Minibinder design against a Pseudomonas DUF1795 domain-containing protein

The starting design was a 73-residue minibinder, modelled with two of its helices lying against a DUF1795 domain-containing protein from Pseudomonas. All structures and binding effects described here were predicted by computation, and none was measured.

Target sequence: MARYLTQDLNVDLGDEMPEDTTLNMLQFRERQTTLVIARSALPEHQTLDEAYAFQLDLLHKRLAALTCTDPVTVFIGKDKPVEGREAVLQFTHANKPMYQLQLACQLPGQQRLLVLNYSKHSALSEADIGHWRAIKDSLHFA

Starting design: MKVIADRRRRKIKVRIPKREYAPLVGALFTFLLVNDIEFFVEFDEDDDYHYLFFRFDKQDYFDQLLSFARMIE

Predicted complex (target, then binder):
Amino acid sequence: MARYLTQDLNVDLGDEMPEDTTLNMLQFRERQTTLVIARSALPEHQTLDEAYAFQLDLLHKRLAALTCTDPVTVFIGKDKPVEGREAVLQFTHANKPMYQLQLACQLPGQQRLLVLNYSKHSALSEADIGHWRAIKDSLHFA
Amino acid sequence: MKVIADRRRRKIKVRIPKREYAPLVGALFTFLLVNDIEFFVEFDEDDDYHYLFFRFDKQDYFDQLLSFARMIE
């Protein structure tokens, strides 16, 4: 039985389990930060490290003057069973800076990559980093 | 990623290879959100690509996304 829950909906989708291809776009207007959650296929025979390295290399080639920390390992989900990679990104477009905290992981039991982007136009404050940490610590996978 | 723009209709078509989708769609929508750009979008896909069909009610919004999309094309 497929159930779909959002902030404003609780829907029974019936017996067929859909592939979730949604993009989540969340604005924290008081904090002036955003959270974007994206999903994509994880290529066969590719590890999380290889997939994330490919994605960061792509961003380095496409985003002018991108700086990016070396990815670090994080553990997420209930009781921290899911391994992820986290990086801090910064770039500039049209003289406006963008600062991002990015987390990537493989969805448990799936050939799919999940990427969370926590972003702001100015340097992330201690409060912003605390909010990001709380988001990561709260993650539960179905 | 390939970008096709129709300036008169304020439409931008973006085609993204499936392997590149997460980072590029993440970047596009992050850009739209942090800049408070109002947009309409339709999603489509085939075996090899994801497609995004953007439309804007304001020329400034169209210009901003087009500039960013061309940078990451």

The binder's first helix made most of the contacts. At one end, R19, E20, P23 and L24 rested on a target helix bearing F54, Q55, L58, L59 and R62. Further along, the binder's F29, T30, L33 and V34 lay across the target's strands, over M25, T34 and M98. The second helix brought S67, F68, M71 and I72 to a patch around the target's L63, F91 and H93. Each candidate was made from the best design so far, called the working design, and compared with it.

The first candidate, T30->S, was predicted to be beneficial. In the binder's first helix, threonine had leaned on the target's M98, whereas serine formed a hydrogen bond with the target's Q100. Both side chains carry a hydroxyl, so losing the methyl group may have let it turn toward a polar partner on the strand surface. This candidate became the working design.

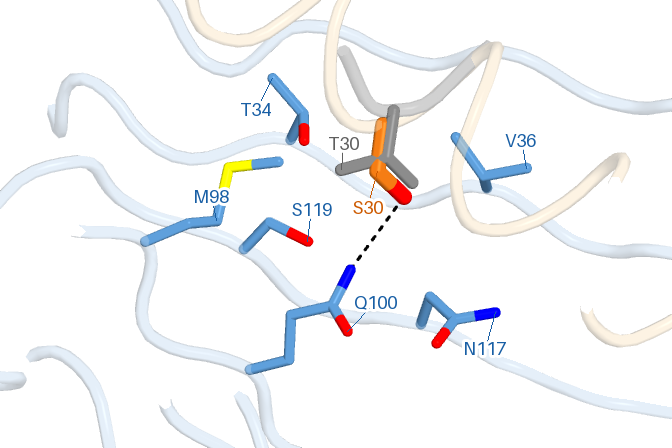
The binder's T30->S change near the target's M98 and Q100, with the old side chain in gray, the new one in orange and target residues in blue. Throughout, dashed lines are the polar contacts of just the one model drawn; some don't hold up in repeat predictions, and the text doesn't count them.

F31->L/F68->T was expected to be a much weaker binder and was dropped. The binder's L31 reached the target's F91 and M98 as well as H93. In the second helix, however, F68 had covered the target's L63, F91 and H93, and threonine kept only H93. The binder's S67, M71 and I72 each lost a contact too. Removing aromatic bulk probably left this largely hydrophobic patch poorly filled, though the two changes could not be judged separately.

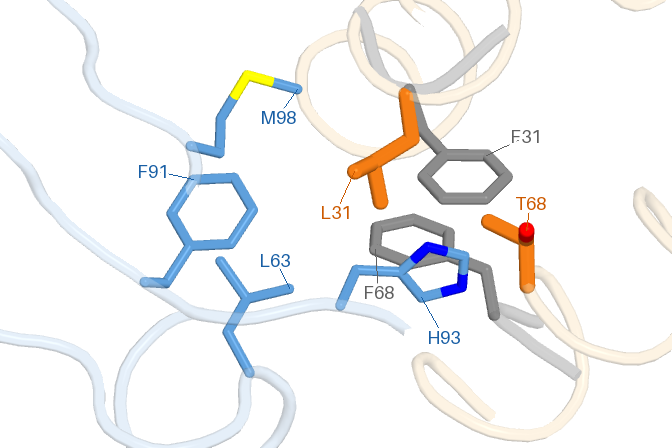
F31->L/F68->T on the binder, with the target's L63, F91, H93 and M98.

V34->E was predicted to destabilize the complex greatly. The binder's valine, at the end of the first helix, sat among the target's T34, M98, S119 and H121. Glutamate kept those neighbors, reached K120 and hydrogen-bonded to the target's T34, but the binder's S30 lost its bond to Q100. The cost of partly burying a charge may have outweighed the new hydrogen bonding. Valine was retained.

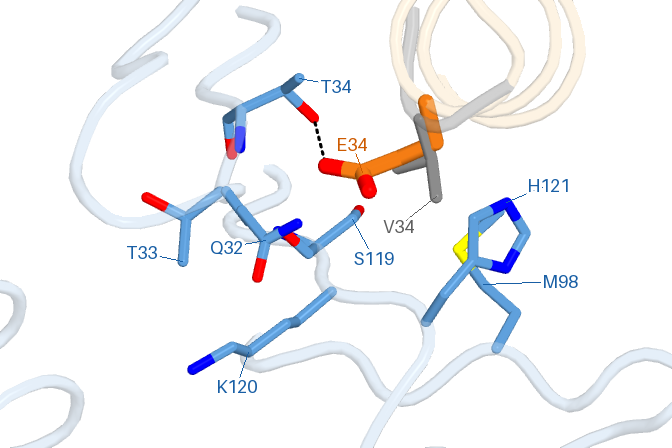
The binder's V34->E change among the target's T34, M98, S119, K120 and H121.

The candidate V34->N/F68->W was predicted to be strongly deleterious and was not kept. The binder's N34 hydrogen-bonded to the target's T34 but no longer lay against S119, while W68 had the same packing partners as phenylalanine. At the other end of the first helix, the binder's E20 lost its salt bridge to the target's R62, and P23 and L24 lost contacts with the same target helix. A polar group in the valine's place or a larger ring at 68 could have shifted the binder.

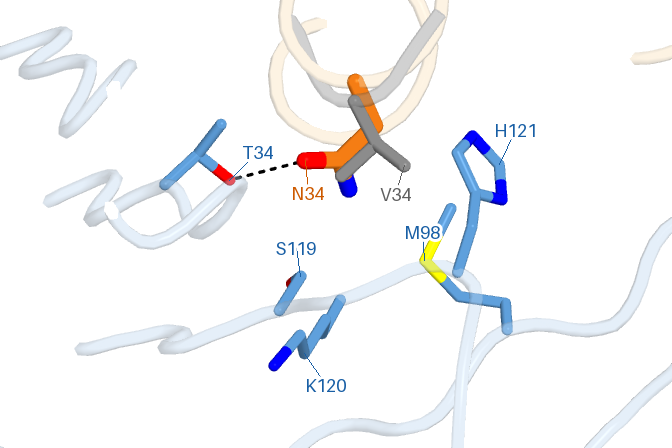
V34->N on the binder, shown with the target's T34, M98, S119 and H121.

N35->S/E73->N was predicted to be neutral, so the working design stayed as it was. Serine, at the end of the binder's first helix, preserved the asparagine's hydrogen bond to the target's H121. The binder's terminal residue 73 only grazed the target's R62 in either form. These swaps of one polar side chain for another seemed to leave the important interactions intact.

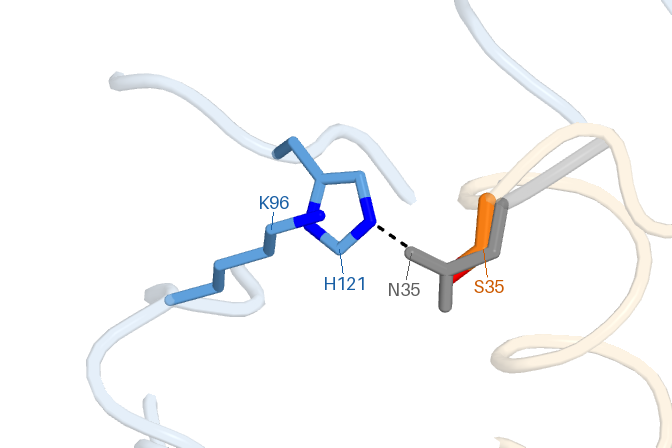
The binder's N35->S change beside the target's K96 and H121.

With V34->L/E73->Y, the design was expected to be a weaker binder, and neither change was carried forward. The binder's L34 kept the valine's packing partners and added the target's K120, and Y73 settled against the target's R62. Meanwhile the binder's S30 lost its hydrogen bond, F68 left the target's L63, and I72 stopped packing against R62. Leucine may have been too long for its site, or tyrosine may have competed with I72.

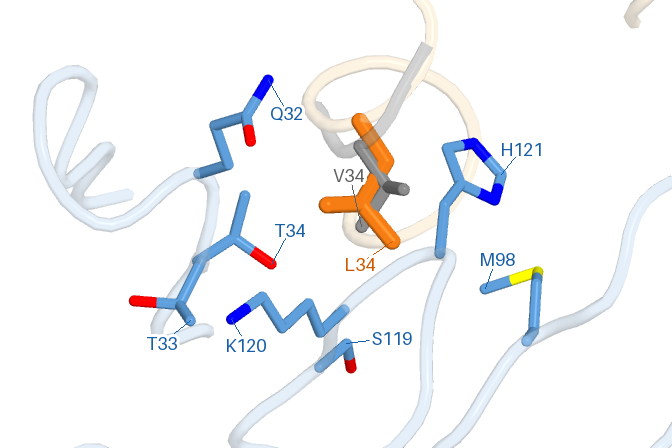
V34->L on the binder, surrounded by the target's T34, M98, S119, K120 and H121.

A22->S/M71->W was predicted to stabilize the complex, and both changes entered the working design. In the binder's second helix, methionine had touched the target's L63 and H93, and tryptophan extended this to A64 and F91, although the binder's F68 gave up L63. In the first helix, S22 remained as distant as alanine from the target's A38, S40, Q55 and V115. The contacts pointed to the broad indole ring as the likelier source of the gain, but neither change was tested alone.

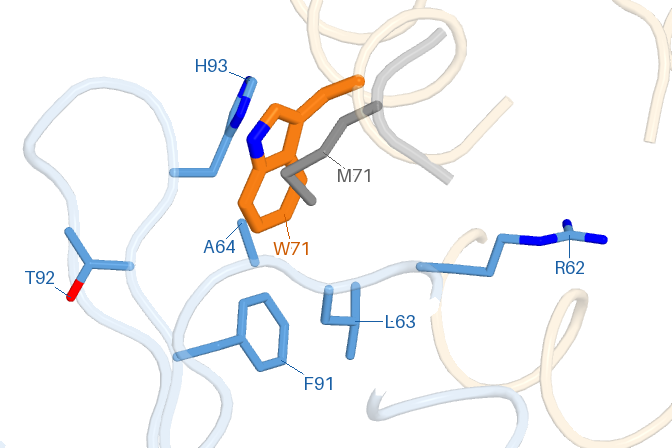
The binder's M71->W change next to the target's L63, A64, F91 and H93.

S30->A was predicted to be highly deleterious and was discarded. Without a hydroxyl, the binder's residue 30 could not hydrogen-bond to the target's Q100, and it made only faint contact with V36, M98, Q100 and S119. The binder's F31 also came away from the target's H93. Serine's advantage over threonine therefore seemed to depend on a well-placed hydroxyl, and not on small size alone.

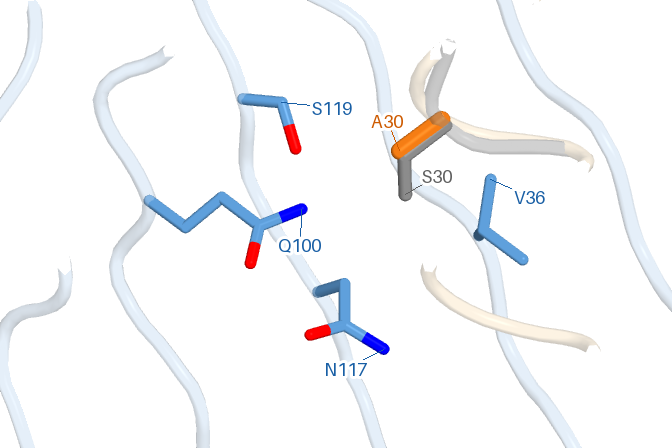
S30->A on the binder, facing the target's V36, Q100, N117 and S119.

L33->H/S67->R was expected to be a far weaker binder and was set aside. In the binder's first helix, histidine kept the leucine's contacts with the target's M25, Q27 and T34 and added a hydrogen bond to T34, which the binder's V34 no longer touched. In the second helix, arginine lost the serine's hydrogen bond to the target's H93 and hardly met the surface. Either that loss or a polar ring against the target's methionine could have been responsible.

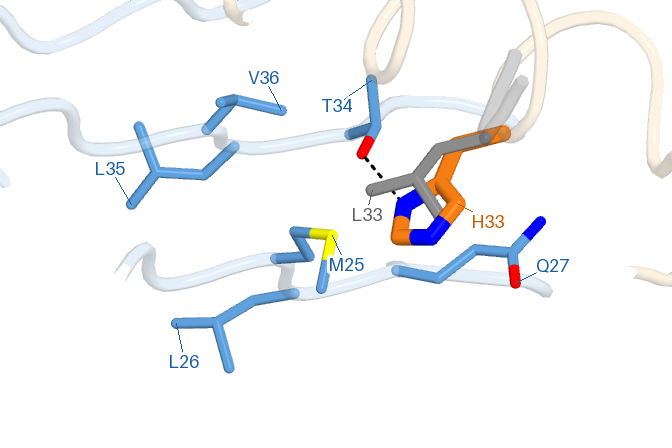
The binder's L33->H change with the target's M25, Q27 and T34.

F31->W was predicted to be neutral. In the binder's first helix, phenylalanine had rested on the target's H93, and tryptophan also reached F91 and K96. There appeared to be room for the larger ring, but the wider contact brought no predicted gain, and the working design kept F31.

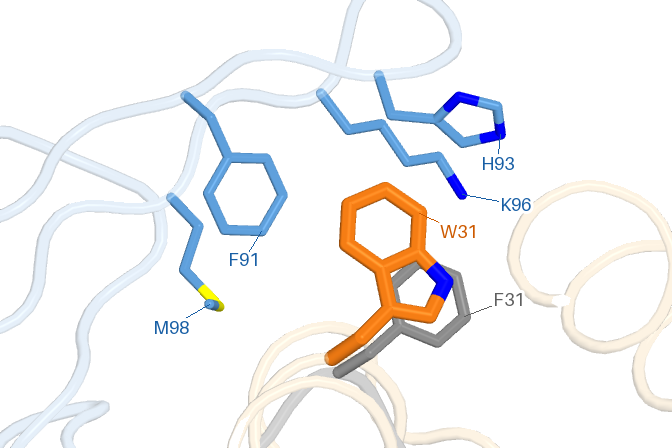
F31->W on the binder, alongside the target's F91, H93, K96 and M98.

R19->F/S67->T was predicted to destabilize the complex severely and was not adopted. At the start of the binder's first helix, phenylalanine lay against the target's F54, as arginine had. Threonine at 67 lost the hydrogen bond to the target's H93, perhaps because its branched side chain held the hydroxyl differently. That was the clearest change in contacts, but removing the arginine's charge may also have mattered.

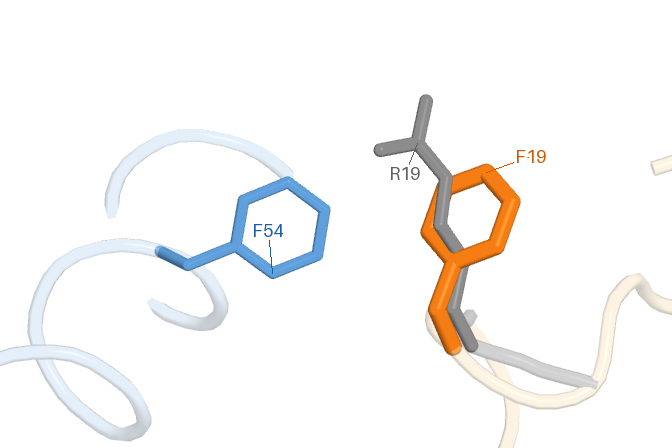
The binder's R19->F change beside the target's F54.

The prediction for R19->Y/S67->Y was strongly deleterious, leaving the working design unchanged. The binder's Y19 still met the target's F54, and Y67 lay against the target's H93 without hydrogen-bonding to it. All three pairs that removed this bond had fared badly, which suggested that packing could not replace it, although each included a second change.

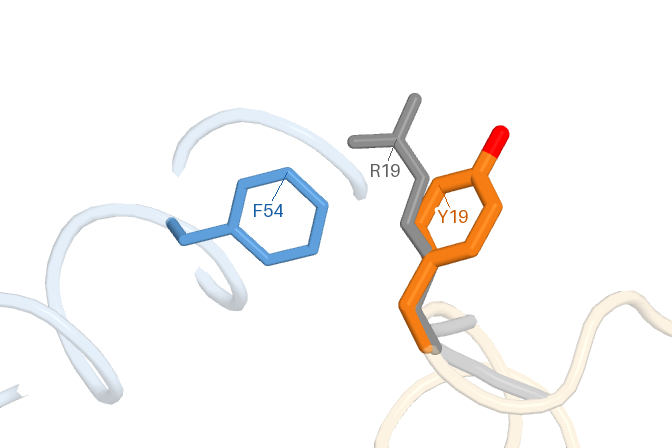
R19->Y on the binder, drawn with the target's F54.

V34->Y was expected to be a much weaker binder and was rejected. The binder's tyrosine kept contact with the target's M98 and H121 but lost T34 and S119, as if the ring could not fit where valine had. Together with the glutamate, asparagine and leucine candidates, this suggested a site suited to a compact nonpolar side chain.

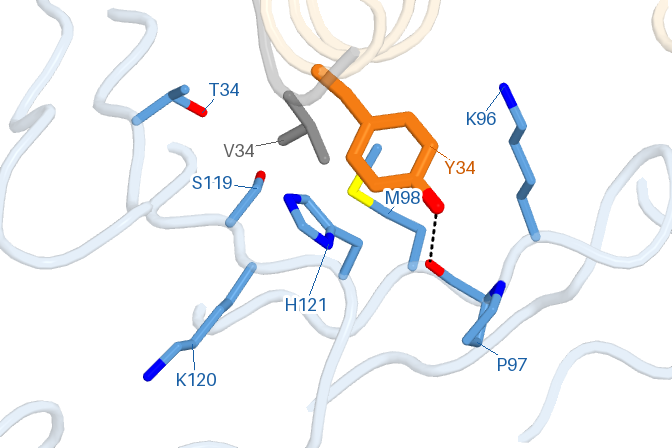
The binder's V34->Y change near the target's T34, M98, S119 and H121.

L24->H was predicted to destabilize the complex greatly, so leucine stayed in the binder's first helix. Histidine still touched the target's L58, but the binder's P23 lost L58 and L59, and W71 lost the target's A64. New contacts elsewhere, including a hydrogen bond from the binder's S22 to the target's S40, did not compensate. A polar ring probably sat poorly against the hydrophobic face of the target helix.

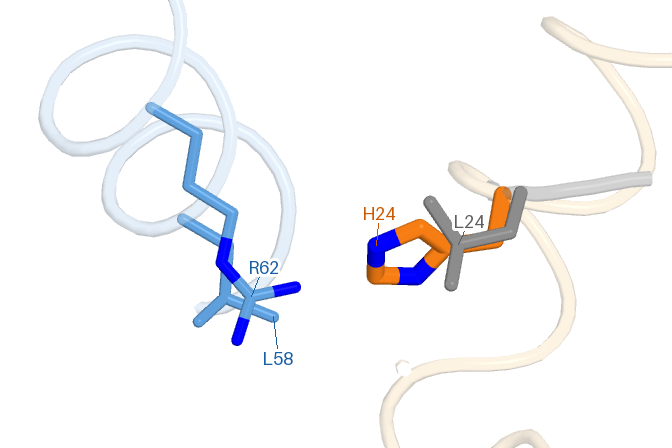
L24->H on the binder, with the target's L58 and R62.

S67->N was predicted to be neutral and was not carried forward. The binder's asparagine hydrogen-bonded to the target's H93 just as serine had. Unlike arginine, threonine and tyrosine, it preserved the bond, which supported the idea that this interaction mattered more than serine itself.

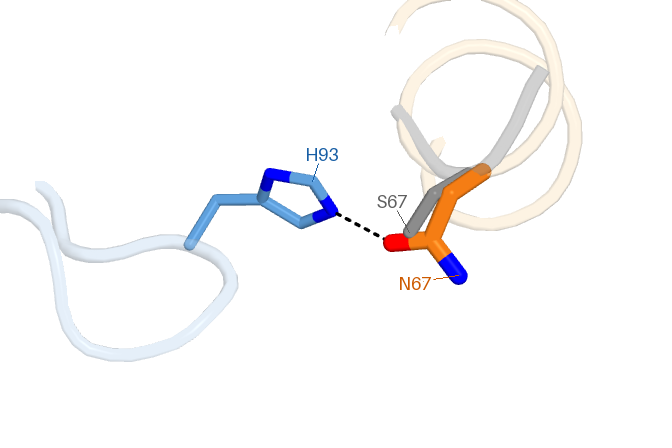
The binder's S67->N change next to the target's H93.

S22->L/F31->W was predicted to stabilize the complex and became the working design. The binder's S22 had scarcely reached the target, whereas leucine packed against A38, R39, S40, L113 and V115 on the target's strands and Q55 on its helix. The binder's W31 lay against the target's F91, H93, K96 and M98. Because F31->W alone had been neutral in the same background, the gain most likely came from leucine filling a partly hydrophobic hollow, though the two changes may have cooperated.

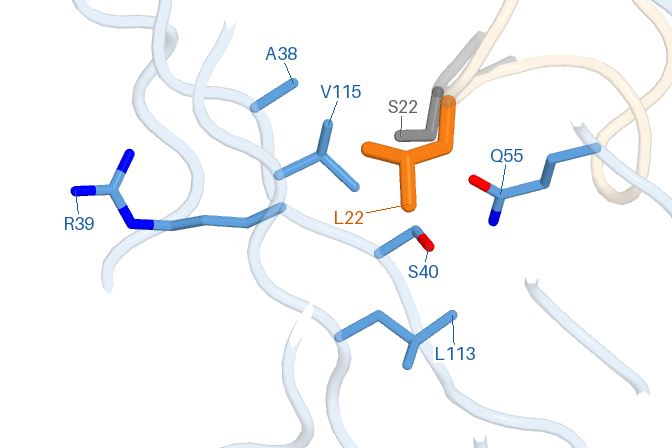
S22->L on the binder, among the target's A38, R39, S40, Q55, L113 and V115.

That candidate was the best overall. It differed from the start by A22->L/T30->S/F31->W/M71->W, had a confidently modelled interface, and was expected to be a much stronger binder than the starting design.

Final design: MKVIADRRRRKIKVRIPKREYLPLVGALFSWLLVNDIEFFVEFDEDDDYHYLFFRFDKQDYFDQLLSFARWIE

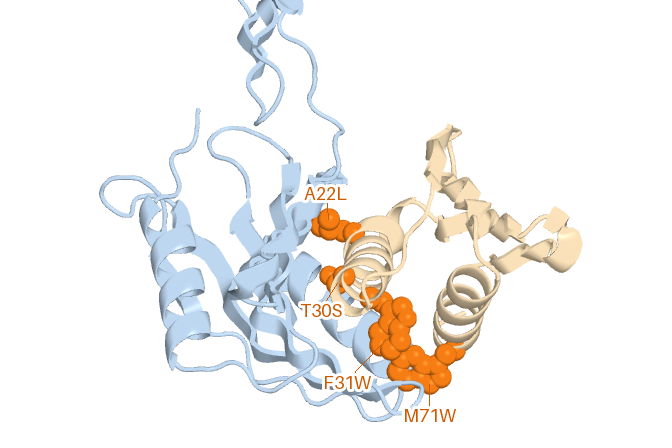
The whole final complex, with the target in pale blue, the binder in pale orange and the side chains that differ from the start as orange spheres.

For this target, the predictions favored hydrophobic side chains matched to the space available. On the binder's first helix, that meant leucine at 22 in the hollow by the target's A38, L113 and V115, leucine at 24 against L58, and a compact valine at 34 between the target's T34, M98 and H121. Aromatic residues suited the patch around the target's L63, F91 and H93, with phenylalanine or tryptophan at binder position 31 and, on evidence from paired changes only, phenylalanine at 68 and tryptophan at 71.

The predictions also favored small polar residues that reached a specific partner: serine at binder position 30 for the target's Q100, and serine or asparagine at 67 for the target's H93. They argued against losing those hydrogen bonds, placing histidine at 24, or putting charged, polar or larger side chains at 34. The binder's R19 and L33 were replaced only in pairs that fared badly, so keeping them was the cautious choice.